User: The target is a DUF2695 domain-containing protein from Bradyrhizobium sp. CCBAU 051011.

Target sequence: MRREPMKFEILTPKSARWKSFVVLLGNTLTDGLPEGTWRCGNDGSGGSRHRYAEAVMAELGGIDIDGTLAFFREHGGYCDCEILFNVDRPDLNGPLDSAGVTSAAA

Starting nanobody, numbered sequentially like the target: QVQLAESGGGLVQPGGSLRLSCSASGGTSSIYRMGWYRQAPGKQRELVASIDMGESGRTNYADSVKGRFTISRDNVEKRVYLEMNNLKPEDTAVYYCNARGFGDDYWGQGTQVTVSS

Predicted structure:
Amino acid sequence: MRREPMKFEILTPKSARWKSFVVLLGNTLTDGLPEGTWRCGNDGSGGSRHRYAEAVMAELGGIDIDGTLAFFREHGGYCDCEILFNVDRPDLNGPLDSAGVTSAAA
Amino acid sequence: QVQLAESGGGLVQPGGSLRLSCSASGGTSSIYRMGWYRQAPGKQRELVASIDMGESGRTNYADSVKGRFTISRDNVEKRVYLEMNNLKPEDTAVYYCNARGFGDDYWGQGTQVTVSS
Repeated sequence: MRREPMKFEILTPKSARWKSFVVLLGNTLTDGLPEGTWRCGNDGSGGSRHRYAEAVMAELGGIDIDGTLAFFREHGGYCDCEILFNVDRPDLNGPLDSAGVTSAAA
Repeated sequence: QVQLAESGGGLVQPGGSLRLSCSASGGTSSIYRMGWYRQAPGKQRELVASIDMGESGRTNYADSVKGRFTISRDNVEKRVYLEMNNLKPEDTAVYYCNARGFGDDYWGQGTQVTVSS
């Protein structure tokens, strides 16, 4: 008896797991580096320009990685860093979601 | 913890100008984007303008404010500014400074901008 394949998710700024993805990606891009410096897949090495985002999505599981990368490229995310600068804009992709807002409440 | 302080709101006649200022303090090294959102009564908060805090300084504007509003930054002082020109009654809203870190958004308390004759 075959099991139904699990439906894999296209990950976008509206996805419930988007915050987790951005946190993990940001940590991956900066871990072990001097303050104010970032690594990125767009470093001339010839590997994937999204290799850090791909690793994070693989770690999260249940993500249609190729479909998600297509979404990123469509919205200006041509490398790991550009996902944060160009794709992580929830207000550009839909209404502001107050549940995803981290207030600076002192 | 990151704290944001806005200033510069007020009452102005149509066609007038205002300049909003926002300063960030406390743990600001992870912030990669700052900007301004606004919320009118009964409406959802919407992006007005943003600026990347990296080397590029890339800006983005809501279509309704393009050509009238200008965002700029001072990376030394960790400040952003919004120059608002040719103000219209539909610009009336509470304007909020926003800073985006990894997975976190920080918000100021808001400053009222009222455009009325």

Model: All structures and effects on binding here come from computed predictions and have not been measured.

User: What happens with G54F and Y106F?

Model: Binder Gly54 in CDR2 only grazes target Phe85, and Tyr106 in CDR3 has no lasting contact. The pair is predicted to strengthen binding and becomes the best design so far. The binder shifts, and Phe54 packs against target Thr30, Gly36, Thr37 and Trp38, while Phe106 stays uninvolved. The ring probably covers surface that glycine leaves bare, though neither replacement is tested alone.

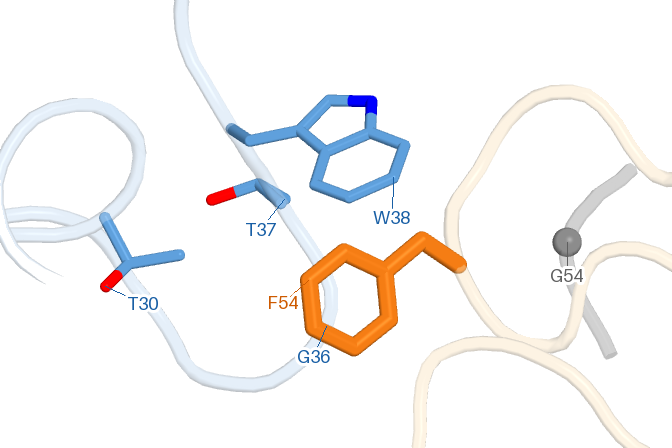
G54F near target Thr30, Gly36, Thr37 and Trp38, with the old residue gray, the new one orange and the target blue. Throughout, dashed lines are the polar contacts of just the one model drawn; the description keeps to bonds found in a majority of the models.

User: What about S29R with I51M?

Model: Binder Ser29 in CDR1 rests against target Glu35, and Ile51 in CDR2 brushes target Phe85. This mutant is predicted to be neutral and is not kept. In a shifted pose, Arg29 hydrogen-bonds to the backbone of target Leu33, and Met51 makes no consistent contact. Binder Tyr32 and Arg33 gain packing but lose hydrogen bonds to target Leu84 and Asp88, so the changes may cancel.

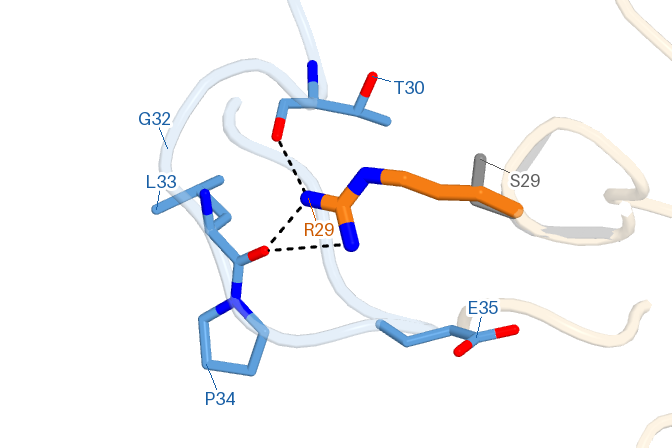
S29R near target Leu33, Pro34 and Glu35, with the old binder overlaid on the new pose.

User: And Y32E with R58T?

Model: Binder Tyr32 in CDR1 packs against target Trp38 and Leu84, and hydrogen-bonds to Asp88 and the Leu84 backbone. Binder Arg58 in CDR2 forms a salt bridge with target Glu82 and lies against Phe85. A large loss is predicted, with no reliable bound arrangement. Removing a ring, putting an acid near target Asp88 and breaking the salt bridge could all contribute.

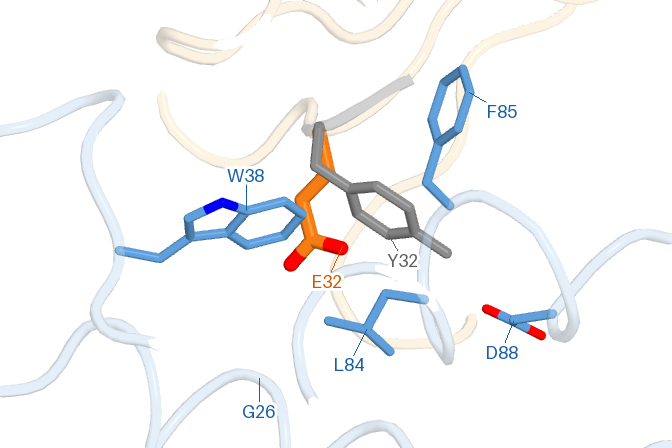
Y32E overlaid on the earlier pose, near target Trp38, Leu84, Phe85 and Asp88.

User: How do F54I and E55D fare?

Model: Binder Phe54 covers target Thr30, Gly36, Thr37 and Trp38. Its neighbor Glu55 packs against Thr37 and shares a backbone hydrogen bond with Gly36. The pair is predicted to weaken binding and is dropped. The pose moves, Ile54 reaches only Gly36 and Trp38, and Asp55 keeps the backbone bond but loses Thr37. The smaller side chains seem unable to span this patch.

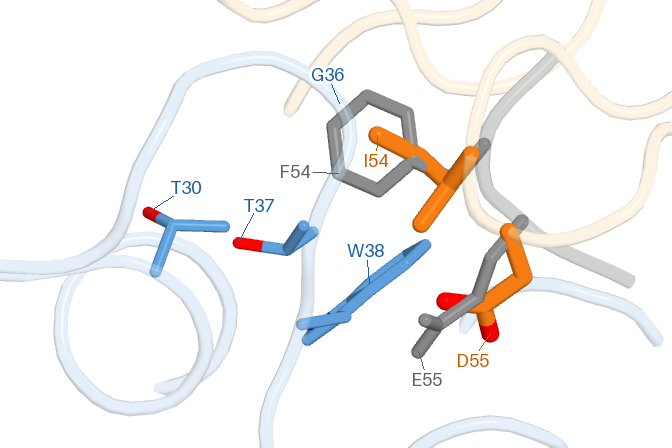
F54I and E55D near target Thr30, Gly36, Thr37 and Trp38.

User: What do R100K and D105P do?

Model: In the binder's CDR3, Arg100 forms a salt bridge with target Asp88, and Asp105 rests on target Pro90. The mutant is predicted to be very damaging, and no convincing complex emerges. Lysine keeps the charge but lacks arginine's forked hydrogen-bonding tip, while proline may distort the loop. Either could be responsible.

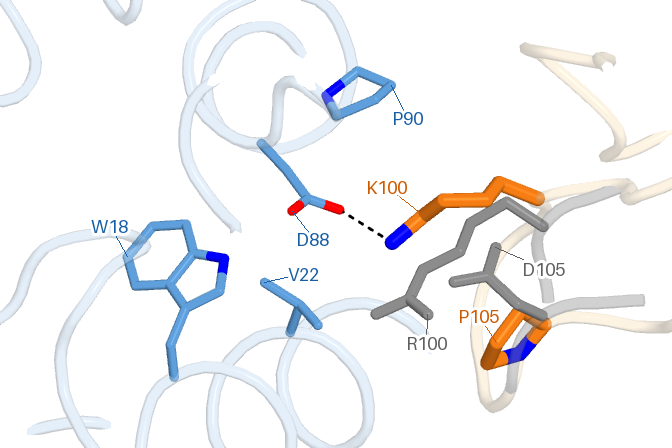
R100K and D105P near target Trp18, Val22, Asp88 and Pro90.

User: What about F54R with R58M?

Model: Binder Phe54 sits on the patch around target Trp38, while Arg58 contacts target Glu82 and Phe85. Together the replacements are predicted to be highly deleterious, leaving the binder's placement uncertain. Arginine may be too polar for the ring's site, and methionine cannot form a salt bridge.

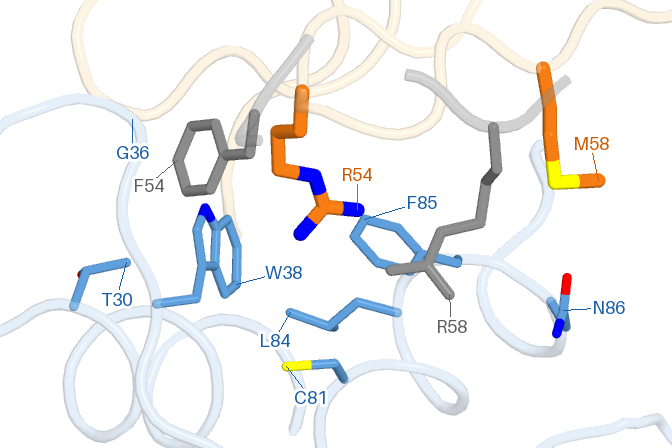
F54R and R58M near target Thr30, Gly36, Trp38 and Phe85.

User: And S30L with R33K?

Model: In the binder's CDR1, Ser30 has no lasting contact. Arg33 hydrogen-bonds to the backbone of target Leu84, Phe85 and Asp88, and packs against Phe85 and Arg89. This is a predicted gain, and both replacements join the best design so far. Leu30 also lacks steady contact. Lys33 keeps the backbone bonds and Phe85 packing but leaves target Arg89, while binder Arg100 engages Asp88 more fully. Lysine may fit this site with less crowding against a like charge, though Leu30 could contribute indirectly.

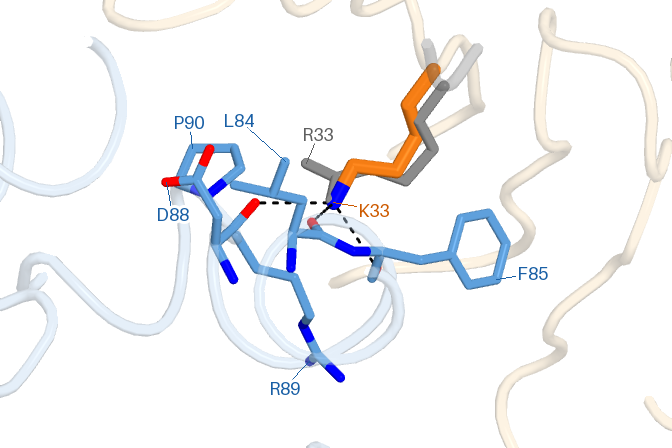
R33K near target Leu84, Phe85, Asp88 and Arg89.

User: What happens with E55G and R58T?

Model: Binder Glu55 holds target Gly36 and Thr37, and Arg58 now just packs against target Phe85. The pair is predicted to weaken binding severely, with no dependable pose. Glycine may loosen the backbone that pairs with Gly36, and threonine may be too short to reach Phe85.

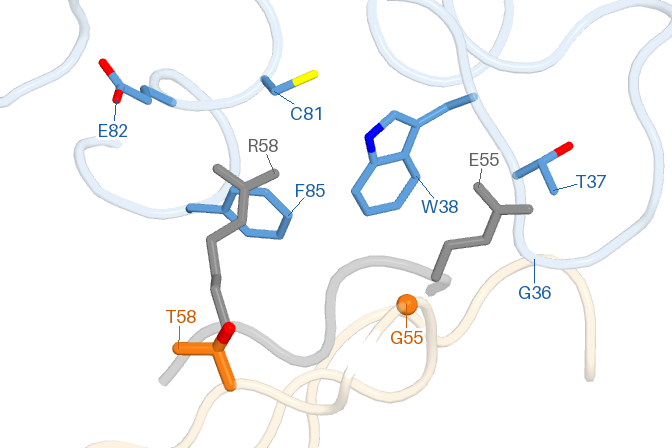
E55G and R58T near target Gly36, Thr37, Glu82 and Phe85.

User: How about E55R with F106Y?

Model: Binder Glu55 contacts target Gly36 and Thr37, whereas Phe106 has no regular partner. This mutant is predicted to be very harmful, and its docking is unresolved. The charge reversal is the likelier cause, since it lies at the interface and Tyr106 merely restores the starting residue.

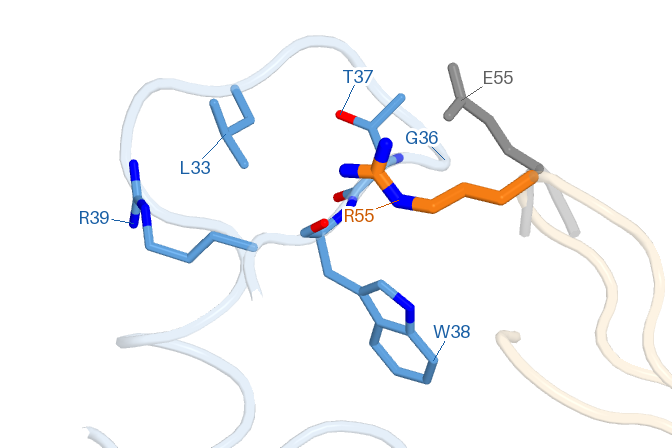
E55R overlaid on the earlier pose, near target Gly36, Thr37 and Arg39.

User: What about F102L and G103D?

Model: In the binder's CDR3, Phe102 packs against target Gly26, Thr30, Trp38 and Leu84, and Gly103 skims target Lys19, Val22 and Val23. The prediction is a large loss, without a trustworthy complex. Leucine may underfill the ring's site, and aspartate may crowd the valines with a charged group.

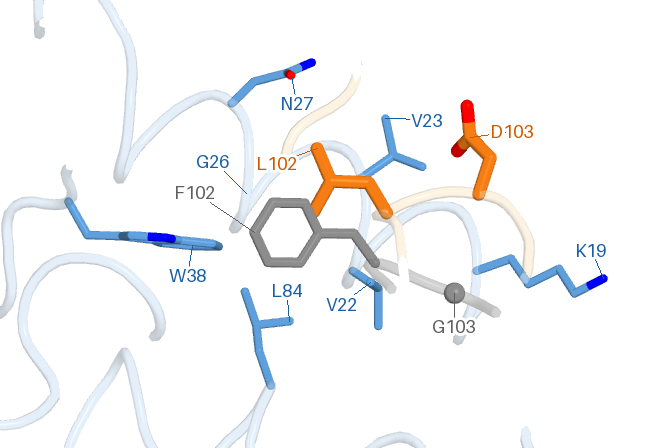
F102L and G103D near target Val22, Val23, Gly26, Trp38 and Leu84.

User: And E55R with R58S?

Model: Binder Glu55 lies along target Gly36 and Thr37, and Arg58 leans on target Phe85. The combination is predicted to be strongly deleterious, with no clear binding arrangement. Serine probably gives up the Phe85 packing, but the charge reversal could be enough to explain the result.

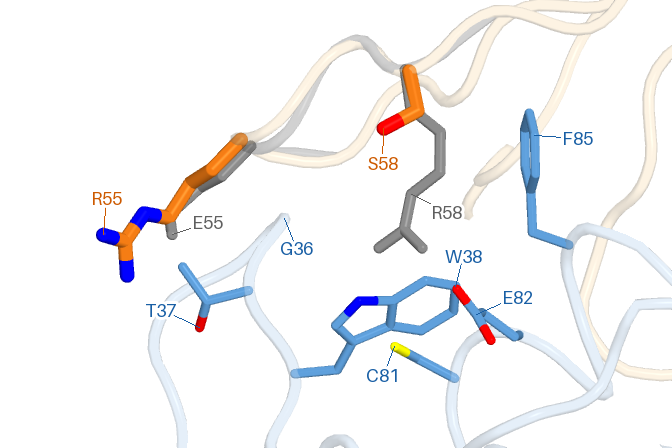
E55R and R58S overlaid on the earlier pose, near target Gly36, Thr37, Glu82 and Phe85.

User: What do I51Y and R100D do?

Model: Binder Ile51 has only a glancing contact with target Phe85. Binder Arg100 packs against target Asp88, Arg89 and Pro90, and holds Asp88 through a salt bridge and a backbone hydrogen bond. The mutant is predicted to be highly damaging, and no credible pose remains. Aspartate would probably repel Asp88, although the bulky Tyr51 might also disturb the binder.

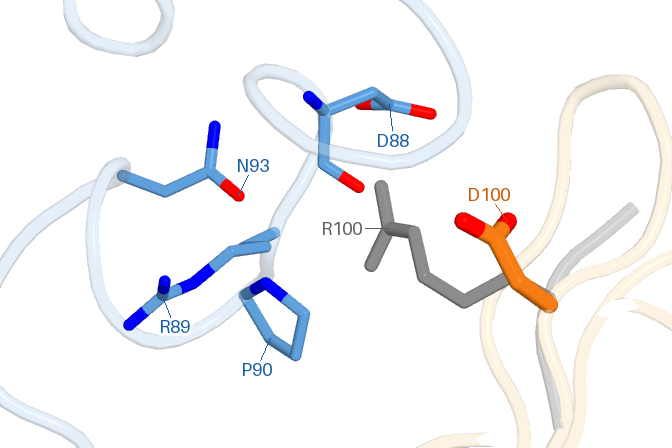
R100D overlaid on the earlier pose, near target Asp88, Arg89 and Pro90.

User: What does E55R do alone?

Model: It replaces the binder glutamate that contacts target Gly36 and Thr37. Binding is predicted to weaken sharply, with no reliable placement, so this replacement could account for both earlier mutants containing it. Glu55 has no salt bridge to lose, so its contacts don't fully explain the effect. Its length and negative charge may both suit this loop, which also carries target Arg39.

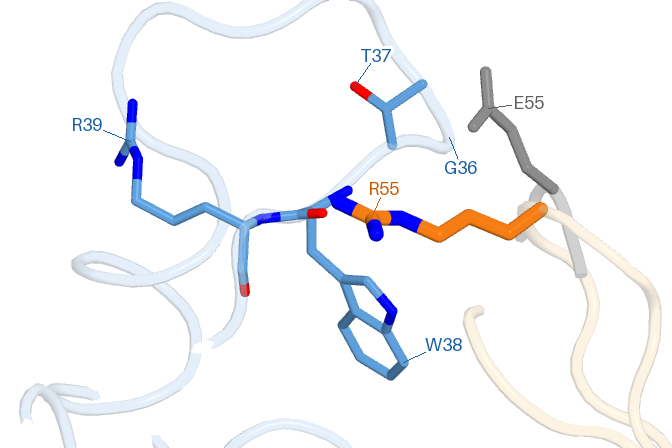
E55R overlaid on the earlier pose, near target Gly36, Thr37, Trp38 and Arg39.

User: And Y32E alone?

Model: Binder Tyr32 packs against target Trp38 and Leu84 and hydrogen-bonds to Leu84 and Asp88. A large loss is predicted even with binder Arg58 intact, and the complex is poorly defined. Glutamate probably cannot replace the ring's packing, and it brings a negative charge toward Asp88.

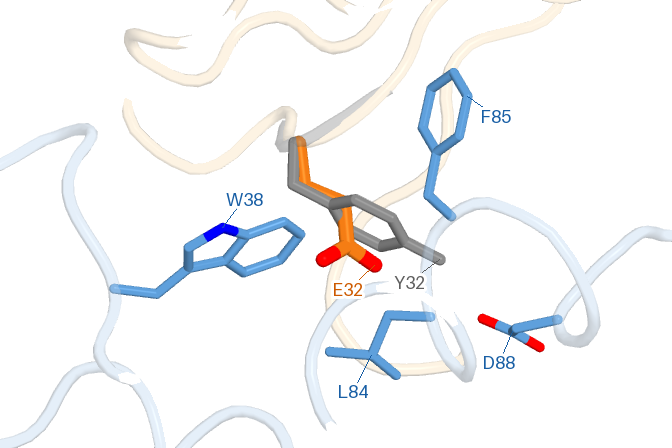
Y32E overlaid on the earlier pose, near target Trp38, Leu84, Phe85 and Asp88.

User: What about S29T with F102Y?

Model: Binder Ser29 now only brushes target Glu35, while Phe102 sits among target Gly26, Thr30, Trp38 and Leu84. The pair is predicted to be very harmful, yielding no convincing pose. Phe102's site may have no room or partner for a hydroxyl, though Thr29 cannot be ruled out.

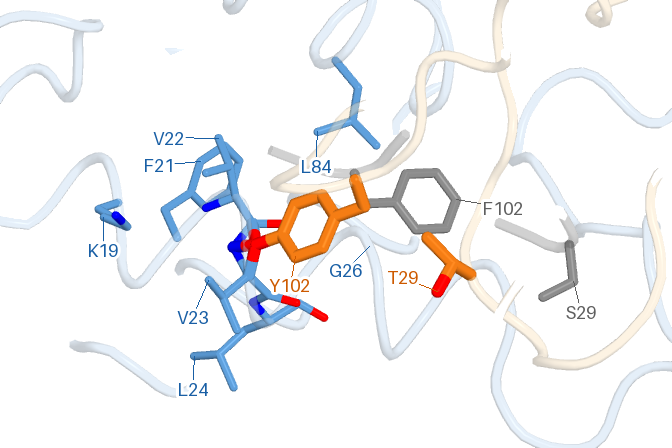
F102Y and S29T, with target Val22, Val23, Gly26 and Leu84.

User: How do S29G and G103S fare?

Model: Binder Ser29 grazes target Glu35, and Gly103 lightly meets target Lys19, Val22 and Val23. This is a large predicted loss. Gly29 makes no steady contact, and Ser103 gains a hydrogen bond to target Asn27. However, the binder shifts: its Tyr32 loses target Trp38 and Asp88, and its Lys33 loses the bond to Leu84. A side chain at 103 may push the binder out of place, though Gly29 could also alter CDR1.

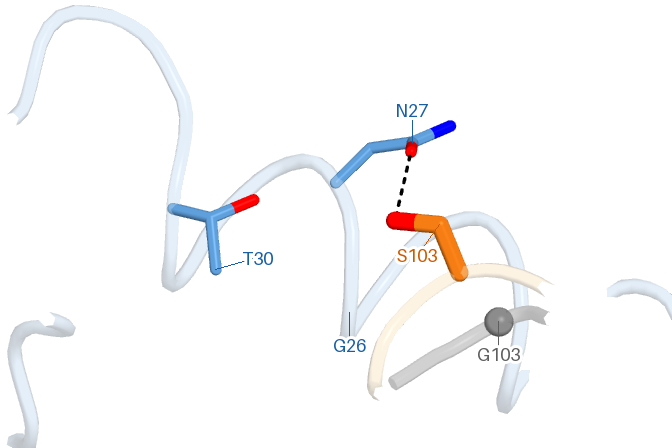
G103S near target Gly26, Asn27 and Thr30, with the old binder overlaid on the new pose.

User: What happens with S50A?

Model: Binder Ser50, at the start of CDR2, is in slight contact with target Phe85. The replacement is predicted to be beneficial and is kept. Ala50 touches Phe85 just as lightly, and binder Leu30 now packs against target Glu35. The contacts offer little explanation, but removing a hydroxyl beside a nonpolar ring may help.

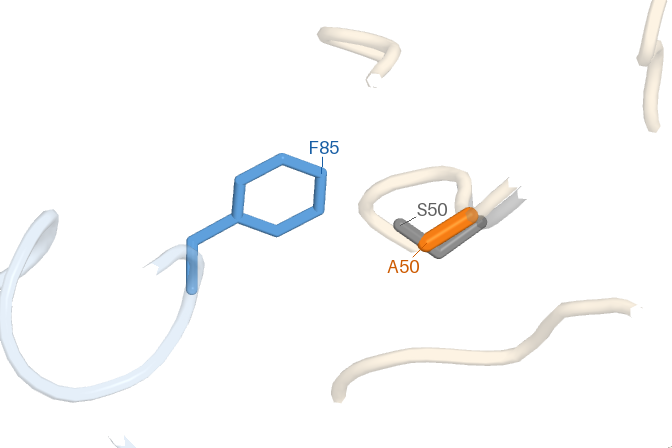
S50A near target Phe85.

User: Which design is best overall?

Model: The one carrying S30L, R33K, S50A, G54F and Y106F. It is predicted to bind much more strongly than the starting nanobody, with moderate confidence in the modelled interface.

Its sequence is: QVQLAESGGGLVQPGGSLRLSCSASGGTSLIYKMGWYRQAPGKQRELVAAIDMFESGRTNYADSVKGRFTISRDNVEKRVYLEMNNLKPEDTAVYYCNARGFGDDFWGQGTQVTVSS

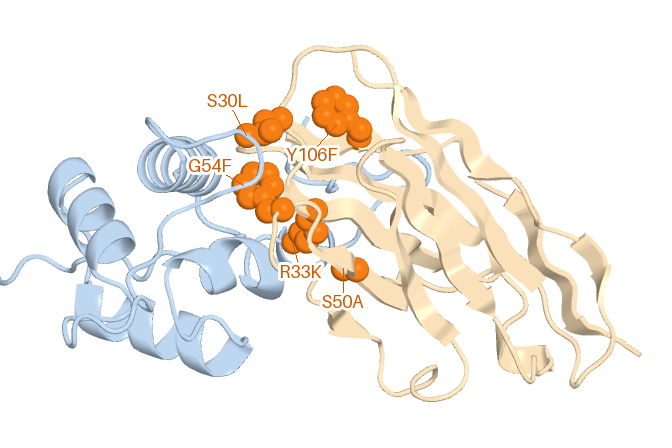
The final complex, with the target pale blue, the binder pale orange and side chains that differ from the start as orange spheres.

User: What does this target want from a binder?

Model: The predictions favor aromatic rings around target Trp38: binder Tyr32 and Phe102, which also meet Leu84, and Phe54, which covers the Gly36 to Trp38 loop. They favor glutamate at binder position 55 along that loop, and positive side chains at 33 and 100, with Lys33 bonding to the backbone of target Leu84, Phe85 and Asp88, and Arg100 pairing with Asp88.

Beside target Phe85, they prefer alanine to serine at binder position 50. Keeping binder Arg58 and Gly103 also looks prudent. The binder's framework residues Tyr37, Gln44, Arg45 and Trp107 contact the target between Pro90 and Gly100, but their importance is untested.

The clearest things to avoid in the binder are glutamate at 32 and arginine at 55, each predicted to be very damaging alone. Paired replacements also argue, less directly, against swapping Phe54, Arg100 or Phe102, even for similar residues.